Side-chain substitutions in a minibinder against a Saccharopolyspora anti-anti-sigma factor

The starting design was a helical, 94-residue minibinder that sat with its second and third helices against the target, an anti-anti-sigma factor from Saccharopolyspora. All structures and binding effects here were computed, not measured.

Target sequence (possibly one domain of the protein): MSATSTTFGLVPPQASPSGVQQAPDIPAPARGDRPQRRADHHGGALELRLDRPSSDTIVLAVHGEVDTSTVRRLRELLWHRLASCTGTVVLDLSAMTFVNTSGLHLLDQCQRRAEEHDISFRVVRDDQGLLLRLLDLADAHVRFLVHADLRSALSPR

Starting design: MDKFVKNLLKLIALKIKNEEDEEIKEEYIQSGVFIIDQLEKGKSPKQLGELGYYMFGPQFKELLKKVDEENFDEKEFEEIYEKLVKELEKRRKQ

A model of the two together, with the target as the first chain:
């Protein structure tokens, strides 16, 4: 049924501590039957993969669109980890097909939370220039550790 | 205000008005505040259009055309716009 009716964890967006106090192994999200739910407005389904390449590093890989309707799921998966993971959280946007200003807001929230908890927040850009152009338009490119590929983002640098 | 930029802001305002999910509404509010900030910083209509594409994706031009045709209530738009300007002013003081 509707993703708006599922427990996407009202908690993190509504000011509770972490929206997903436990790791959200969220099944394929269900959304309402509004236009937001129709697959044709996505340009493809949002697919998320969470990996732990080491005990202090988490990678969230994103396929599809990062926009106003999908950013909630990304925040839910990242928010707890940006407070309870020691080390590094990598947001891998290399397979992202679209990003909007809600995505930029998400990145800023994640960066601030990472800084509060002494966690390295790193971002892997898409190879179409979508992220870099948005950051340039927003004069925000120095705000984030942006890497060209996952190997670089996992490097100790 | 340039008609294209005004229609972009109207599209955002319409999303704010119609959105029932408070978290998604806040994302649209952030988008509106961001666009007004960029407009005040001198971004051109072309640059703001590129940001509009980033906000709404490939359907952006189609959505703008529908907003232009829908005769969104000017008074309601102005009320939302004023709230966005006030929100921008608060953020600049932080």
């Amino acid at each position: 049924m509707s993703a708006t009716s599922t427990t996407f964890g009202l908690v993190p967006p509504q000011a509770s501590p972490s929206g997903v106090q436990q790791a959200p192994d969220i099944p394929a999200p269900a959304r309402g039957d509004r236009p937001q739910r129709r697959a044709d407005h996505h340009g493809g389904a949002l697919e998320l993969r969470l990996d732990r390449p080491s005990s202090d590093t988490i990678v969230l890989a994103v396929h599809g669109e990062v926009d106003t309707s999908t950013v909630r799921r990304l925040r839910e998966l990242l928010w707890h980890r940006l407070a309870s993971c020691t080390g590094t959280v990598v947001l891998d946007l290399s397979a992202m097909t679209f990003v909007n200003t809600s995505g930029l807001h998400l990145l800023d929230q994640c960066q601030r939370r990472a800084e509060e908890h002494d966690i390295s927040f790193r971002v892997v850009r898409d190879d179409q220039g979508l992220l870099l152009r948005l950051l340039d338009l927003a004069d925000a490119h120095v705000r984030f550790l942006v890497h060209a590929d996952l190997r670089s983002a996992l490097s100790p640098r | 205000m340039d008609k294209f930029v005004k229609n972009l802001l109207k599209l955002i305002a319409l999303k704010i008005k119609n959105e029932e999910d408070e978290e998604i509404k806040e994302e649209y509010i952030q988008s509106g505040v961001f666009i007004i900030d960029q407009l005040e910083k001198g971004k051109s209509p072309k640059q703001l259009g590129e940001l509009g594409y980033y906000m709404f994706g490939p359907q952006f031009k189609e959505l703008l055309k529908k907003v232009d045709e829908e005769n969104f209530d000017e008074k309601e738009f102005e009320e939302i716009y004023e709230k966005l300007v006030k929100e921008l002013e608060k953020r600049r003081k932080q």

On the polar side of the interface, binder Asp21, Glu23 and Glu27 formed salt bridges with the target's Arg72 and Arg75, while binder Tyr28 and Gln30 rested against target Thr68 and His105, respectively. On the more hydrophobic side, binder Phe34, Leu51, Tyr54 and Met55 covered a target patch including Thr101, Leu104, Leu134 and Leu137. Binder Lys43 and Glu50 added salt bridges to target Asp139 and Arg133. Each round made substitutions in the current lead, the best binder up to that point.

1. Phe34Lys and Phe56His together lowered predicted affinity. Phe34, on binder helix 2, had nestled against target Thr101, Leu104 and Ala138, whereas Phe56, on helix 3, had no stable contact. The variant could not be placed reliably. A charge in that largely nonpolar patch was the likelier culprit, though the two substitutions were not separated.

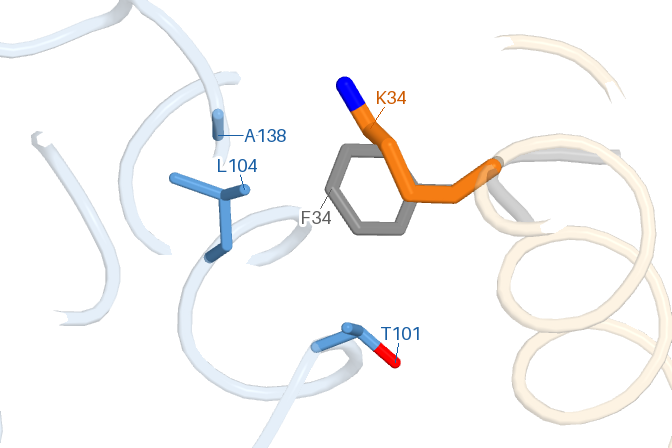
Phe34Lys is overlaid on the earlier pose, with the old side chain gray, the new one orange, and target Thr101, Leu104 and Ala138 blue. Each close-up shows one of several predicted models, with close polar atoms joined by dashes; only those that persist from model to model count as bonds in the text.

2. Phe34Glu alone had a negative predicted effect. With the ring replaced by a carboxylate, no dependable binding arrangement emerged. Both charges had now fared poorly here, suggesting that the surface around target Leu104 and Ala138 preferred a hydrophobic partner.

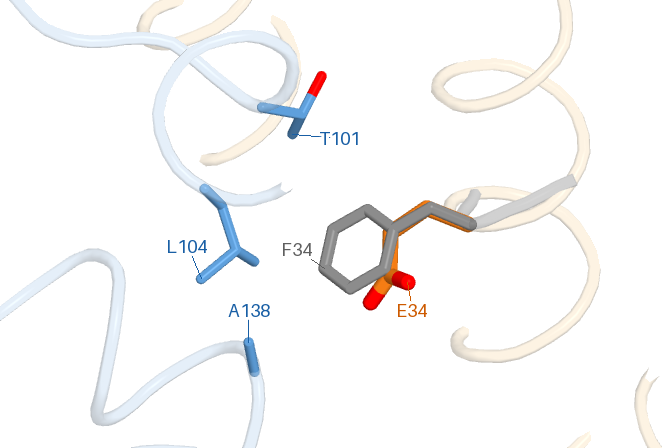
Phe34Glu is shown on the earlier pose beside target Thr101, Leu104 and Ala138.

3. With Met55Leu and Gly57Pro, predicted affinity fell. Met55, on helix 3, had leaned on target Thr101, and Gly57, in the following loop, had no regular partner. The new placement was uncertain. Leucine may have fitted poorly, or proline may have prevented a backbone turn that glycine allowed.

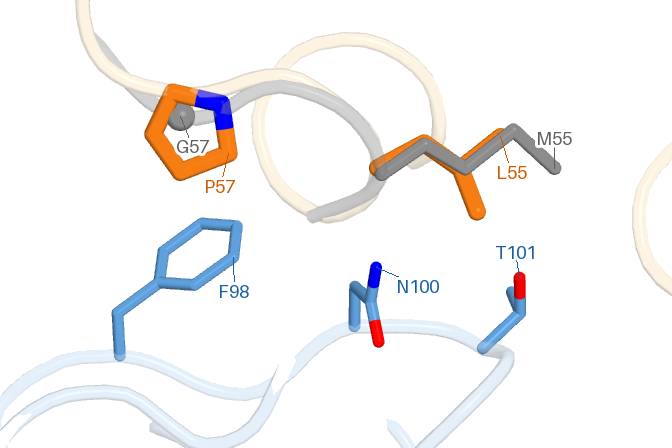
Met55Leu and Gly57Pro are overlaid on the earlier pose near target Phe98, Asn100 and Thr101.

4. Tyr54Phe raised predicted affinity and gave a new current lead. This helix 3 ring kept its contacts with target Val99, Asn100, Arg133, Leu134 and Leu137, and also reached target Pro29 as the binder shifted. Burying a hydroxyl without a hydrogen-bond partner is costly, so removing it plausibly suited this leucine-rich surface.

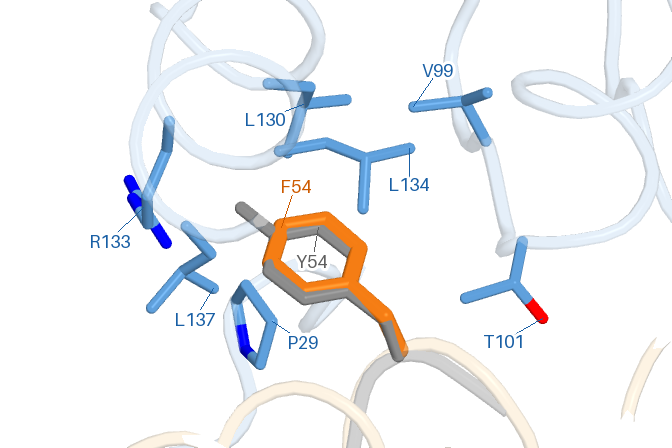
Tyr54Phe is shown in the new pose among target residues including Pro29, Val99, Arg133, Leu134 and Leu137.

5. For Gln30Ile the predicted effect was positive, and the substitution was kept. Both side chains lay against target His105 from helix 2, but isoleucine probably offered the ring a better nonpolar surface. The binder also moved: its Ile24 met target Thr68, its Ser31 hydrogen-bonded to target Thr101, and its Lys43 bonded to the backbone of target Leu137.

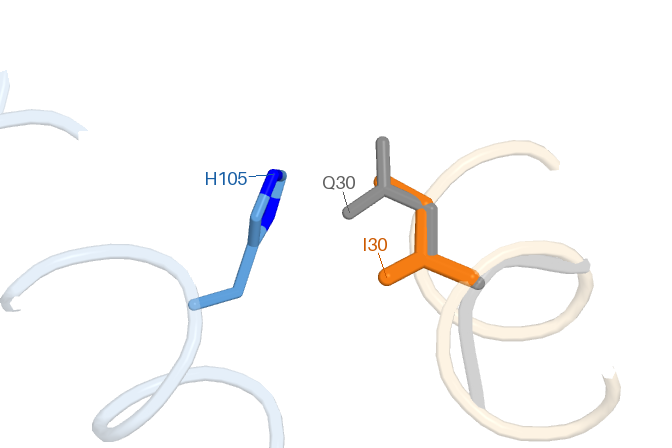
Gln30Ile appears in the new pose beside target His105.

6. Gly52Tyr with Asp68His sent predicted affinity sharply down. Neither binder position, on helices 3 and 4, had consistently touched the target, and the variant had no trustworthy placement, so contacts did not explain the loss. A bulky ring replacing glycine might have disturbed the binder's own packing.

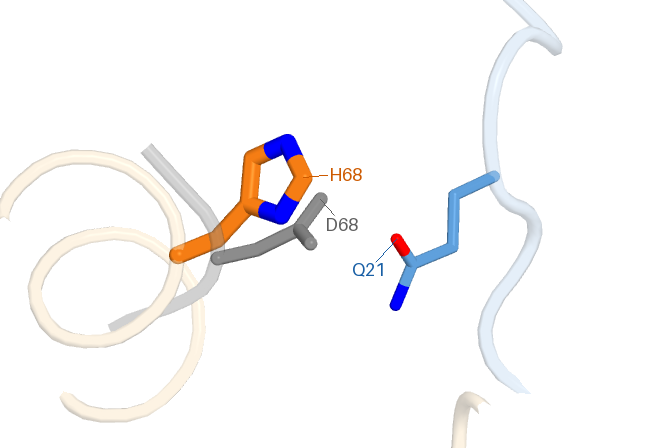
Asp68His is overlaid on the earlier pose near target Gln21.

7. Glu22Pro left predicted affinity essentially unchanged and was not retained. The binder shifted, but neither residue engaged the target steadily. Proline is often tolerated at the start of a helix, which may explain its neutrality at the beginning of helix 2.

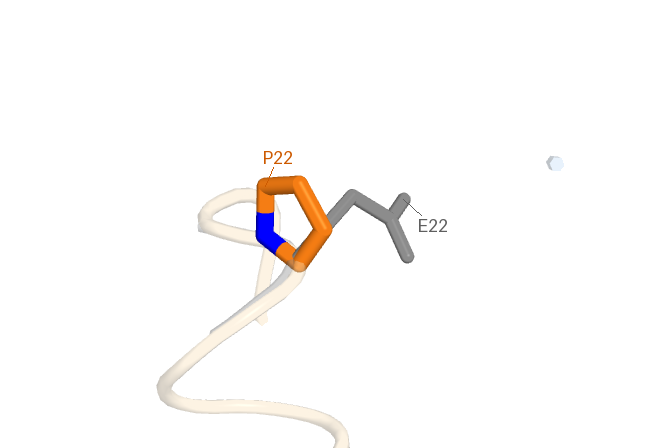
Glu22Pro is shown with no target residue close enough to draw.

8. Glu19Thr and the reversion Phe54Tyr had a strongly negative predicted effect. Binder loop position 19 had no steady contact either way. Despite a shift in pose, tyrosine touched the same target residues as phenylalanine in the current lead: Val99, Arg133, Leu134 and Leu137. A penalty for the restored hydroxyl would agree with round 4, although Glu19Thr could have contributed.

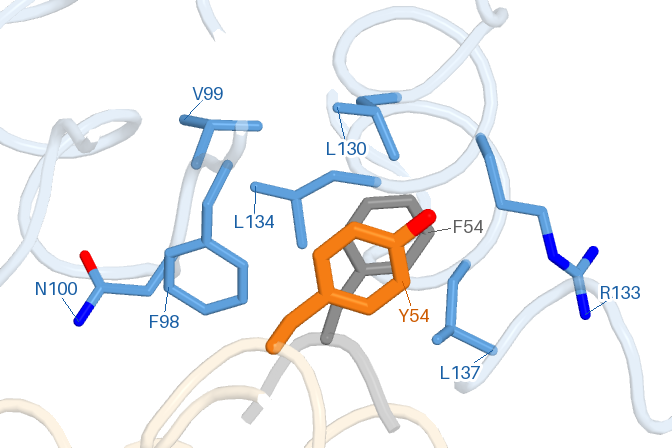
Phe54Tyr is surrounded by target residues including Val99, Arg133, Leu134 and Leu137.

9. After Glu50Met and Leu51Trp, predicted affinity fell steeply. Both original helix 3 residues had touched target Leu137, and Glu50 had also formed a salt bridge with target Arg133. The variant's contacts could not be assigned with confidence. Losing the charge pair, crowding the site with tryptophan, or both could have been responsible.

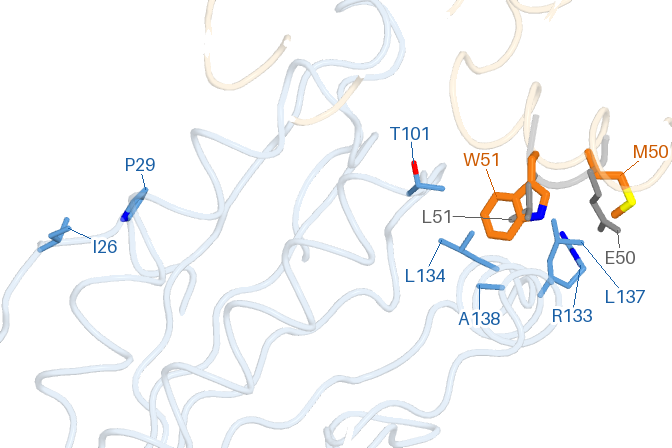
Glu50Met and Leu51Trp appear with target residues including Thr101, Arg133, Leu134 and Leu137.

10. Leu51Gln by itself produced a large fall in predicted affinity. It replaced the hydrophobic partner of target Leu137 with a polar amide, and no convincing complex resulted. Since the two side chains are broadly similar in size, polarity was the probable problem.

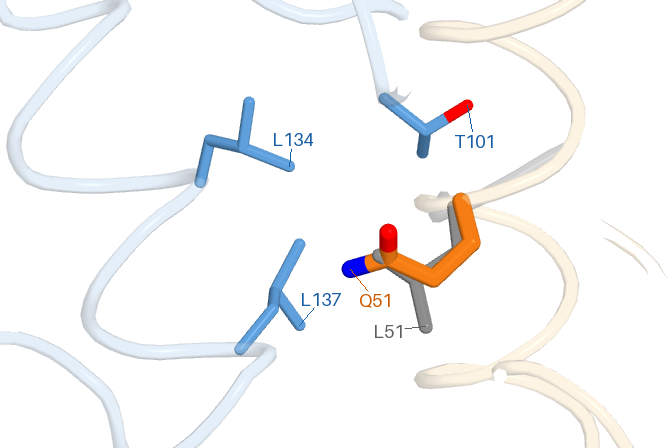
Leu51Gln is overlaid on the earlier pose beside target Thr101, Leu134 and Leu137.

11. Pairing Ile30Lys with Phe34Trp gave a strongly negative predicted effect. Binder Ile30 had covered target His105, and Phe34 had fitted against target Thr101, Leu104 and Ala138. Where their replacements sat was unclear. Lysine may have spoiled a nonpolar contact, and tryptophan may have been too large, but neither was tested alone.

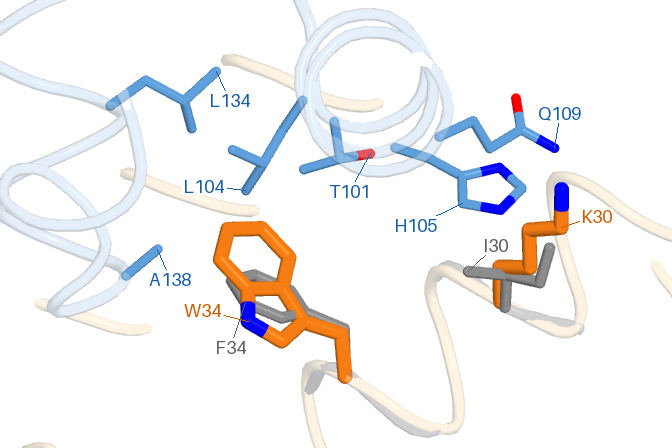
Ile30Lys and Phe34Trp are shown on the earlier pose near target residues including Thr101, Leu104, His105 and Ala138.

12. Glu27Ala plus Phe56Met greatly reduced predicted affinity. From helix 2, Glu27 had touched target Thr68, paired with target Arg75 and hydrogen-bonded to target Ser102 and His105, while binder Phe56 had no lasting contact. The variant found no reliable position. Alanine cannot support that polar network, which made it the main suspect.

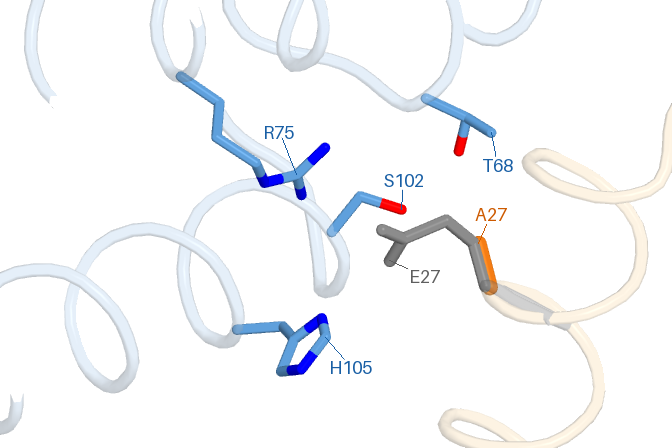
Glu27Ala is overlaid on the earlier pose with target Thr68, Arg75, Ser102 and His105.

13. With Ser31Thr and Met55Ile, predicted affinity rose, and both joined the current lead. On helix 2, serine's hydrogen bond to target Thr101 gave way to threonine's glancing contact with target Thr101 and Ser102. Binder Ile55 still rested on Thr101, and in the adjusted pose binder Phe54 gained a backbone-to-backbone hydrogen bond with that same residue. The less flexible, beta-branched side chains may have helped seat the binder, though neither could be credited individually.

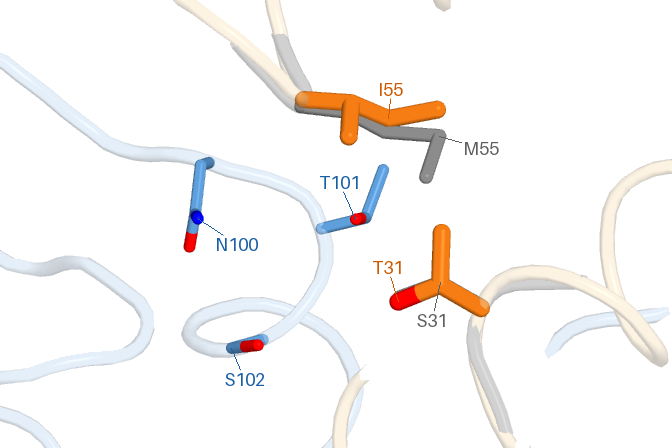
Ser31Thr and Met55Ile appear in the new pose beside target Asn100, Thr101 and Ser102.

14. Glu22Pro combined with Lys83Glu had a roughly neutral predicted effect, so the current lead stayed. The pose moved, but neither binder position 22 nor position 83, on helix 5, held a target contact before or after. The charge reversal presumably lay too far from the interface to matter.

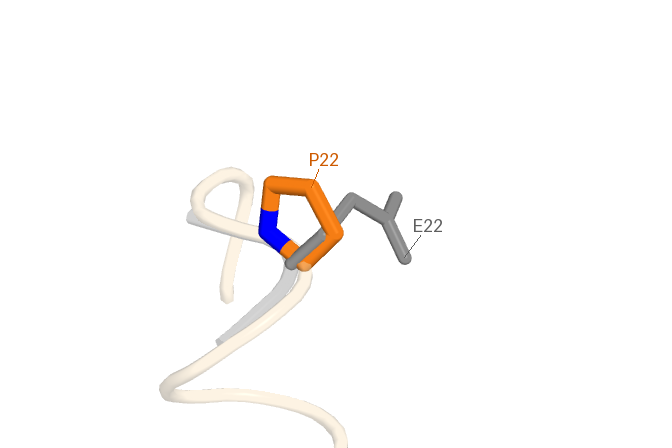
Glu22Pro appears in the new pose, with no target residue within drawing range.

15. Under Lys15Tyr and Glu22Pro, predicted affinity held about level, and neither was carried forward. The binder adopted a different pose in which Tyr15, on helix 1, touched target Pro27 and Pro35, whereas lysine had lacked a steady partner. Binder position 22 remained unengaged. Aromatic rings often stack well on proline, but here the added contacts brought no net benefit.

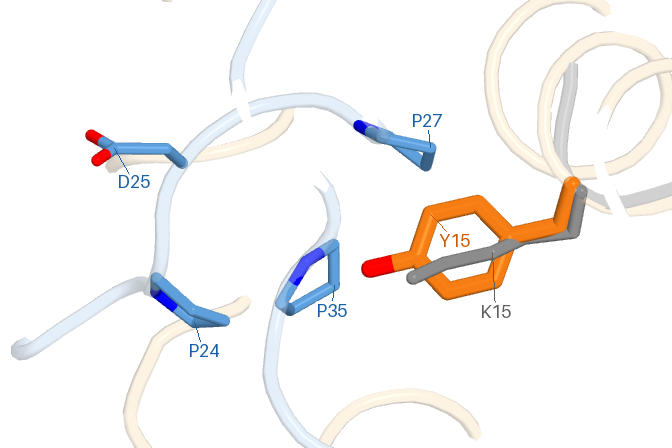
Lys15Tyr is shown in the new pose with target Pro24, Asp25, Pro27 and Pro35.

16. Gln59Asn and Phe60Asn had a positive predicted effect and were both kept. These binder positions, in a loop and at the start of helix 4, made no persistent target contact in either form. As the pose shifted, binder Ile55 gained a backbone hydrogen bond to target Asn100, while binder Ile24 lost touch with target Thr68. The benefit was probably indirect, perhaps because asparagine suited the turn after helix 3.

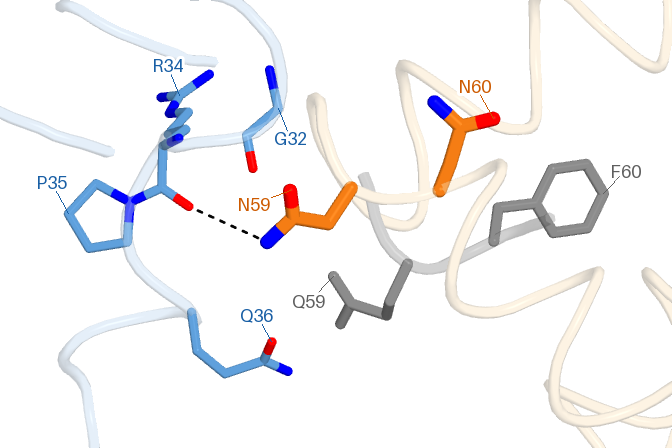
Gln59Asn and Phe60Asn are drawn with target Gly32, Arg34, Pro35 and Gln36.

The best design overall carried Gln30Ile, Ser31Thr, Tyr54Phe, Met55Ile, Gln59Asn and Phe60Asn. Its predicted affinity was far above that of the start, and its interface was modelled with confidence.

Final design: MDKFVKNLLKLIALKIKNEEDEEIKEEYIITGVFIIDQLEKGKSPKQLGELGYFIFGPNNKELLKKVDEENFDEKEFEEIYEKLVKELEKRRKQ

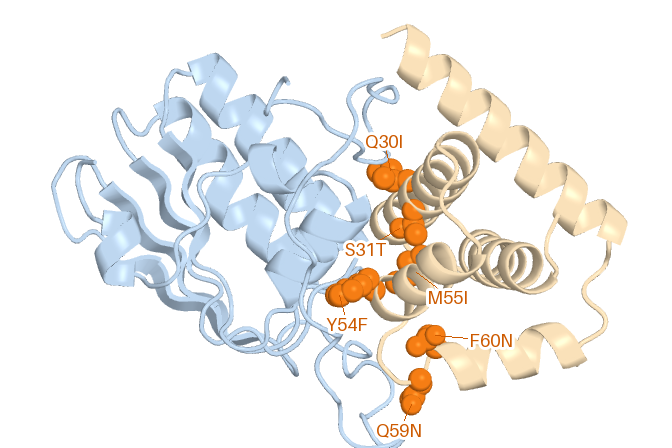
The final complex shows the target in pale blue and the binder in pale orange, with side chains that differ from the start as orange spheres.

Against this target, the predictions favored a hydrophobic center flanked by complementary charges. In the center, that meant binder Phe34 against target Phe8, Thr101 and Ala138, binder Leu51 against target Leu137, and phenylalanine rather than tyrosine at binder position 54, against target Leu130, Arg133 and Leu134. Nonpolar Ile30 suited target His105. Binder Ile55, introduced alongside Thr31, covered target Thr101, and the backbone of binder residues 54 and 55 hydrogen-bonded to target Thr101 and Asn100.

Around that center, the favored design kept acidic Asp21 and Glu23 facing target Arg72, Glu27 facing target Arg75 and Glu50 facing target Arg133, with basic Lys43 facing target Asp139. The predictions argued most directly against a charge at binder position 34 and polar groups at 51 and 54. On the weaker evidence of paired substitutions, they also discouraged tryptophan at 34 or 51, lysine at 30, removing the acids at 27 or 50, and replacing the glycines at 52 or 57 with bulky or rigid residues.